Engineer: The target is a nuclear transport factor 2 family protein from Comamonadaceae.

Target sequence: MNAPRFLIRKPRIIDWRSPKPRAVPKLDRMTKSIDATEVVRLTQQLYALISHLDERRYEEIADMFVPQGRWLRQGRWLEGREAILAGLRARPADMRVRHLFSNVWVTAVEGDEARAEATMTAFRQLPGRPPELFTINRVHTVFCRDGDGWLIREQQMVREFEFTVA

Starting binder: MSPDEQLAELNELSAELAAEADPETGERAIEIIENADIFSDSQKERMMQAIRQTIANAGDPEASDEALYRFRRLLSNFFD

Modelled complex:
């Protein structure tokens, strides 16, 4: 007998007919699109860096920099892979440090260059003592493209807060 | 001596002080700290005071260890 009938309804917009009271200024200059795959790749580089740092894989860190790359740590520029390794190898063997990146913001991907900002929180534990909140840093990174990946040309770790007060 | 060599030597001297609060070890650490450009005057004073207290309290292991811990915390600011 009868085939099922679909009830055909007119589309209706029963919502606000008047414009909103006052227009809020648009943020039109923030519409540049950064490829989400590149955001993930760059973010992974930052996480790999601190994983290597916390696990003392210092040669892996040096390989993440271009050969002439430089790293600002504790107010000193470590220029080139050899200087980076020397600075890392000076770290005390009996201190545990754990780093967390947060607020990672890839601010530019333009050709063979990319830039990111982040906050880095560090916890430290000295032998026989409880772990402590140690530092909070602002981190600024400039990357160079390397094939489908990225190497670090320059990174600045700038301390905002220090929690070790004698 | 480079900043990294100064920091590495201070780490080694702190381990020696943990094993024995030897005045000669403390004097070597103080000399390095005084001559290091990477430390502020305030940092130098606090580090040297902690080392002196480590030595002064050699007969009281808990007091000596607490003073050495203050030095280690100050020194650790240069390693994260």

Analyst: Every structure and binding effect discussed here is predicted by computation, not measured.

Engineer: The first round is A19E, in the binder's first helix, where the alanine has no lasting contact with the target. What happens?

Analyst: The design ranks about the same. The glutamate finds no partner either, so its charge probably has nothing to act on. The starting binder remains the working design.

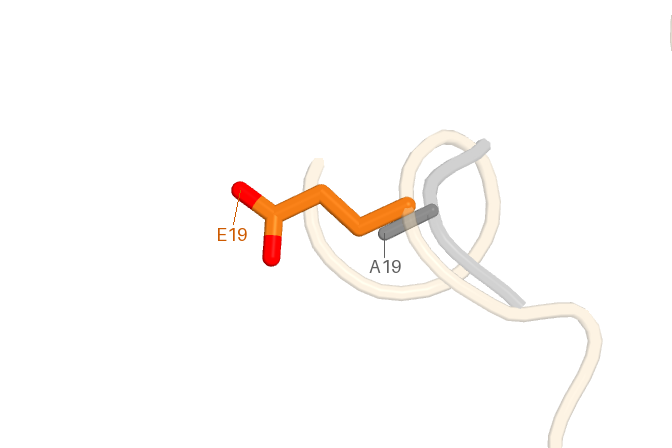
A19E, with no target residue near enough to draw; close-ups show the old side chain in gray, the new one in orange and target residues in blue. In every panel, a dashed line is a polar contact in that particular model; only those that persist from model to model count as bonds in the text.

Engineer: What about N11D, in the same helix? The asparagine hydrogen-bonds to the backbone of target A90 and rests against P92.

Analyst: Predicted affinity falls, so we keep N11. Aspartate still touches P92, but it cannot donate a hydrogen bond as the amide does, and the link to A90 disappears. It also puts a negative charge near target D94. Either effect could explain the loss.

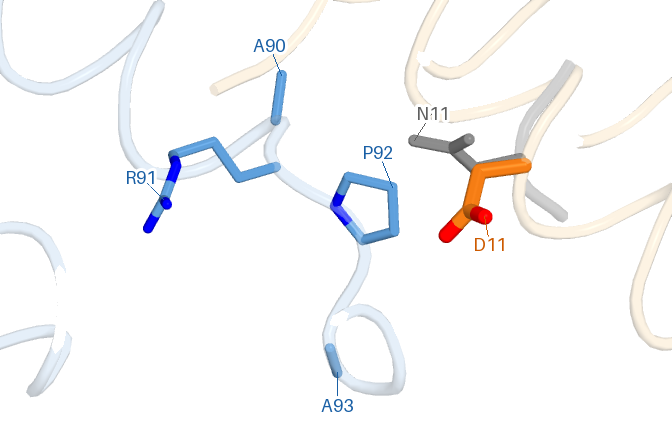
N11D, with target A90, R91, P92 and A93.

Engineer: Next come P3E, E62A and D65K together. P3, in the first helix, leans on target R76. In the fourth helix, E62 has no regular partner and D65 forms a salt bridge with target R129.

Analyst: The ranking is essentially unchanged, and none is kept. E3 adds a salt bridge to target R76, A62 stays clear of the target, and K65 only grazes R129. A gain and a loss may cancel, or neither bridge may matter much.

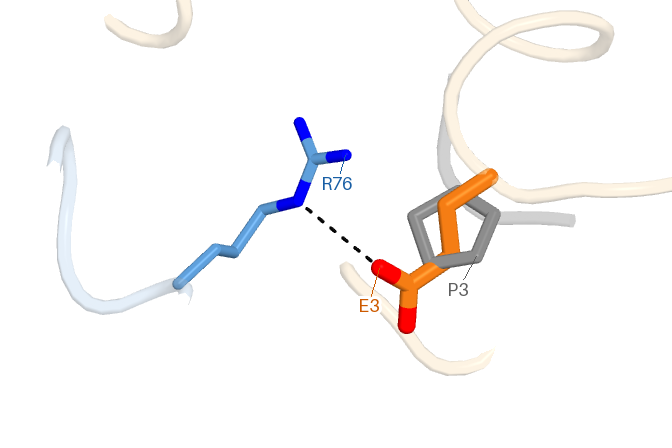
P3E, with target R76.

Engineer: And R73K? This fourth-helix arginine of the binder pairs with target E132 and touches T164, while sitting near the like-charged R124.

Analyst: Predicted binding holds steady, and the arginine stays. Lysine keeps the positive charge but only brushes target R124, L126, E132 and T164. That suggests the bridge to E132 contributes little overall.

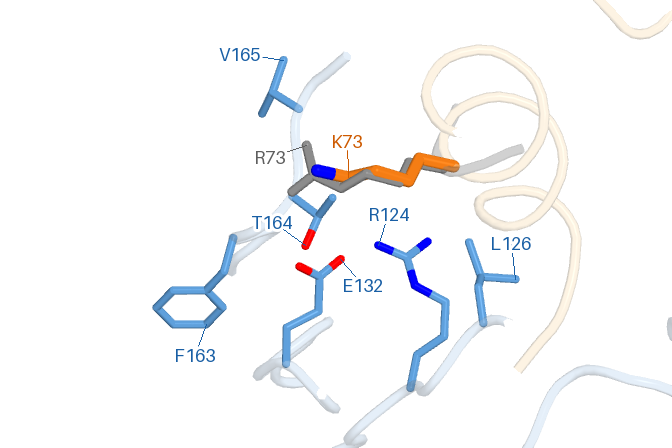
R73K, with target residues including R124, L126, E132 and T164.

Engineer: F79L changes the binder's tail, where the phenylalanine lies against target A90, R91 and P92. How does it fare?

Analyst: It is predicted to diminish binding sharply and is dropped. Leucine still meets A90 and P92 but loses R91. The hydrogen bonds from binder N11 to target A90 and from binder D80 to target H99 also go. The broad, flat ring probably fits this stretch in a way a smaller, branched side chain cannot, and may hold nearby residues in position.

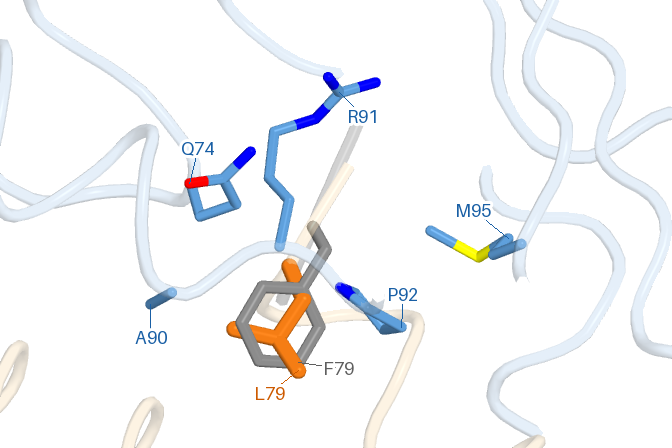
F79L, with target Q74, A90, R91, P92 and M95.

Engineer: Back in the first helix, D4 makes a salt bridge with target R76. What does D4V do?

Analyst: It ranks level with the working design and is not adopted. Valine settles against target A86, while the bridge and binder P3's contact with target R76 vanish. The nonpolar contact may compensate, or the bridge may be worth little.

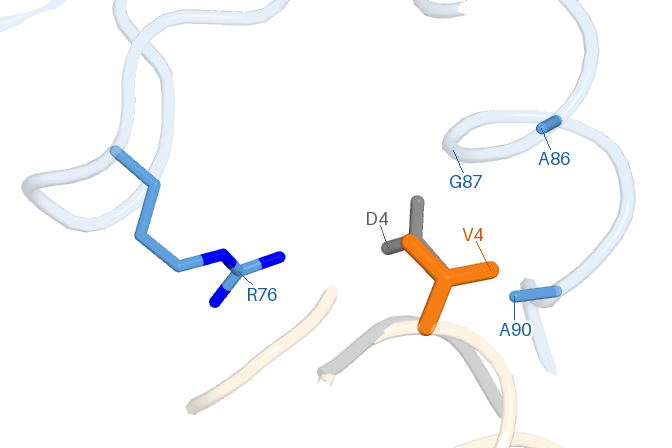
D4V, with target R76, A86, G87 and A90.

Engineer: This round combines A15V, E24K and D65K. Neither A15 in the first helix nor E24 in the second holds on to the target, and D65 pairs with target R129.

Analyst: The combination ranks better and becomes the working design. V15 lightly touches target D94, K24 has no partner, and K65 skims R129. These contacts don't explain the gain, and no single substitution can take the credit. D65K was also in the earlier trio that made no difference.

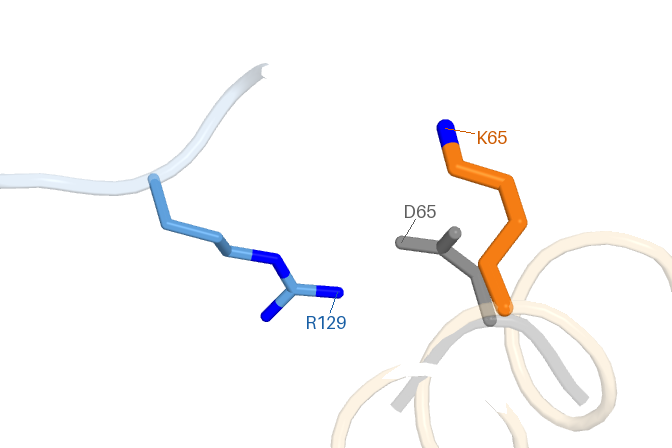
D65K, with target R129.

Engineer: Now R72Y, F78L and F79Y. In the fourth helix, R72 bridges to target D94 and touches L126, while F78 brushes Q74 and R159. F79 covers target A90, R91 and P92, and its backbone hydrogen-bonds to R159.

Analyst: By the model, this variant is far less likely to bind, so all three are discarded. Y72 trades the salt bridge for a hydrogen bond to D94 and lies against target P92, L126 and P127. L78 remains marginal. Y79 keeps the ring contacts and bonds to the A90 backbone, but loses R159. Binder D4, A8 and S76 also lose contact with target A86, A90 and M95, respectively. The binder may be sitting differently, but this round cannot say which substitution is responsible.

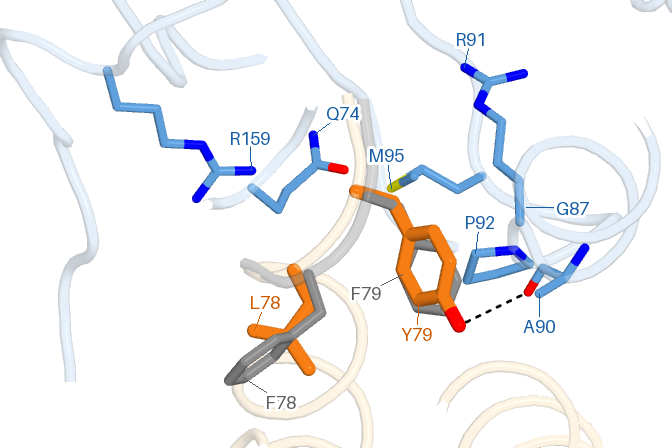
F79Y and F78L, with target residues including Q74, A90, R91, P92 and R159.

Engineer: Binder K65 has just a glancing contact with target R129. Does K65R change anything?

Analyst: Predicted affinity stays about where it was, and lysine is retained. Arginine makes the same faint contact, as might be expected when one long, positive side chain replaces another beside a positive target residue.

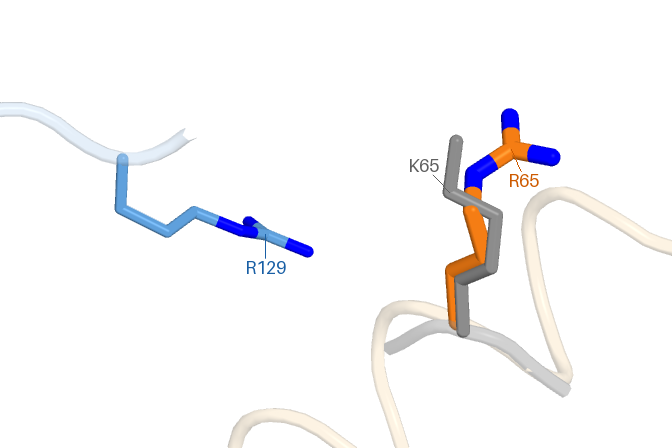
K65R, with target R129.

Engineer: What about D4S? In the working design, D4 bridges to target R76, touches A86 and hydrogen-bonds to the G87 backbone.

Analyst: It ranks neither higher nor lower, so D4 stays. Serine keeps only the A86 contact. Since both valine and serine give up the salt bridge without a clear cost, that probably solvent-exposed pairing looks dispensable.

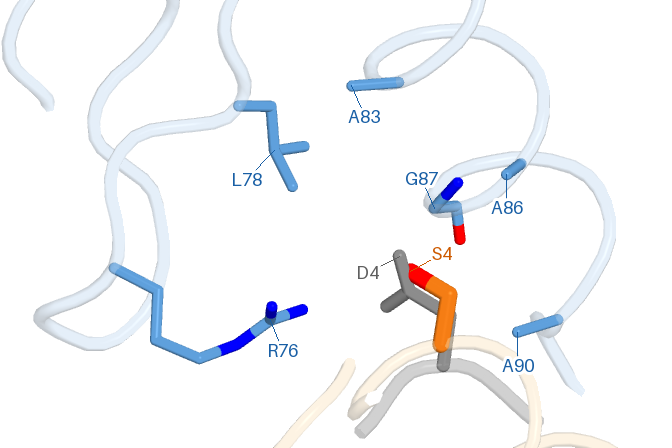
D4S, with target residues including R76, A86, G87 and A90.

Engineer: Binder S76, in the fourth helix, sits against target M95 and hydrogen-bonds to R124. How does S76V do?

Analyst: It ranks lower and is set aside. Valine contacts target M95, R124 and L126 but has no hydroxyl to bond with. Binder N77 picks up a hydrogen bond to R124, while binder R73 loses one to the backbone of target V165. The branched side chain may be too bulky here, despite its extra contacts.

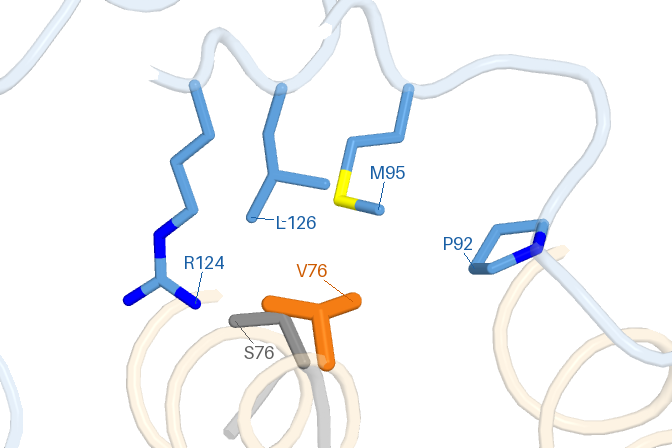
S76V, with target P92, M95, R124 and L126.

Engineer: And S76G, which removes the side chain that meets target M95 and R124?

Analyst: That is predicted to boost binding, and it joins the working design. Glycine only just reaches target M95, R124 and F134. The backbone of binder K65 gains a hydrogen bond to target R129, and binder N77 gains one to R124. The N77 bond also appeared with valine, so it cannot be the whole explanation. Size fits both results better: glycine usually destabilizes a helix, but here it may let the helix settle more comfortably against the target.

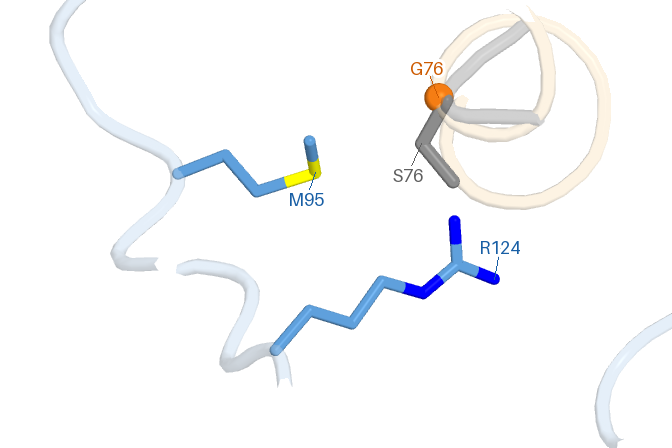
S76G, with target M95 and R124.

Engineer: Next is F79Y alone. The phenylalanine still lies along target A90, R91 and P92, with its backbone bonded to R159.

Analyst: Predicted affinity falls steeply, so F79 stays. Tyrosine keeps the ring contacts, reaches target M95 and hydrogen-bonds to the A90 backbone, but the R159 bond is gone. Accommodating the hydroxyl may shift the ring and the tail with it. Given the leucine result, the site seems to need phenylalanine's particular shape. This substitution could also account for much of the loss when it came with R72Y and F78L.

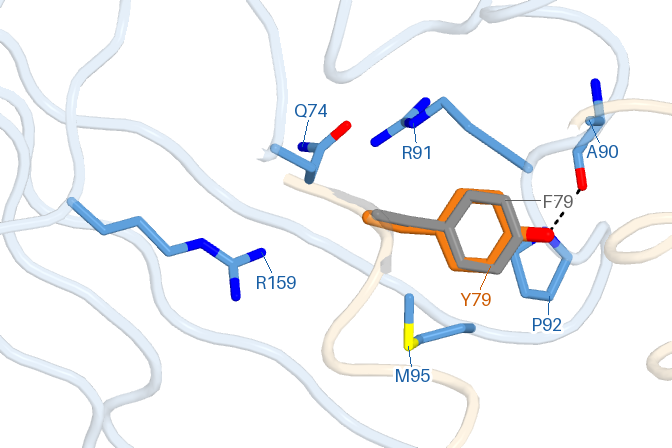
F79Y, with target Q74, A90, R91, P92, M95 and R159.

Engineer: Q53, in the binder's third helix, makes no consistent contact with the target. What comes of Q53E?

Analyst: There is no real change in rank, and it is not carried forward. Glutamate stays out of the interface too, which likely explains the indifference. Binder D80 loses its salt bridge to target R159, with no evident penalty.

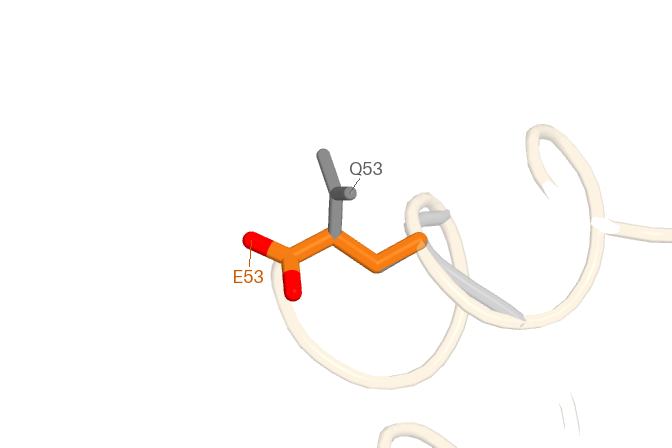
Q53E, with no target residue near enough to draw.

Engineer: What about R73Q? Binder R73 now touches target L126 and T164 and bridges to E132. It also has a backbone hydrogen bond with R124, whose positive charge is close by.

Analyst: By the model, it is about as likely to bind, so the working design stands. Glutamine keeps the backbone bond and the L126 contact, but gives up E132 and T164. Elsewhere, binder R46 bonds to the backbone of target A166, and binder D80 again loses its bridge to R159. Removing the charge may relieve about as much repulsion as it sacrifices attraction.

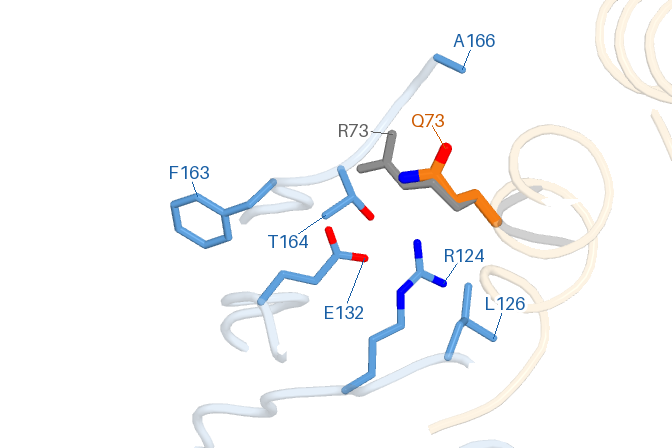
R73Q, with target residues including R124, L126, E132 and T164.

Engineer: Which design comes out best overall?

Analyst: The one carrying A15V, E24K, D65K and S76G. It ranks better than the start, and its interface is predicted with confidence.

Final binder: MSPDEQLAELNELSVELAAEADPKTGERAIEIIENADIFSDSQKERMMQAIRQTIANAGDPEASKEALYRFRRLLGNFFD

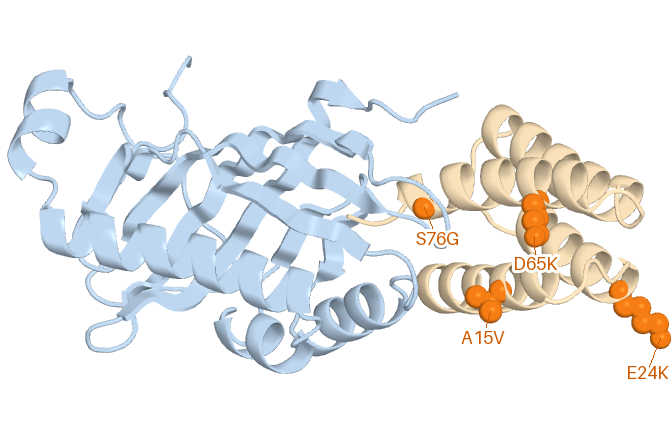
The final complex, with the target in pale blue, the binder in pale orange and the side chains changed from the start as orange spheres.

Engineer: So what does this target want from a binder?

Analyst: The predictions favor phenylalanine at binder position 79, against target A90, R91 and P92, and asparagine at 11, donating a hydrogen bond to the A90 backbone. At 76, facing target M95 and R124, they favor glycine. V15, K24 and K65 are supported only as a set.

The fourth helix and tail supply much of the remaining interface. Binder E66 pairs with target R129, Y69 lies against L126 and R129, R72 pairs with D94, N77 bonds to R124, T164 and R159, and D80 engages Q74, R91 and R159. None of these was changed alone, so their individual worth is unknown. Binder positions 4 and 73 tolerate losing their salt bridges, and 19 and 53 accept glutamate.

The substitutions to avoid, by the model, are aspartate at 11, valine at 76 and, above all, leucine or tyrosine at 79.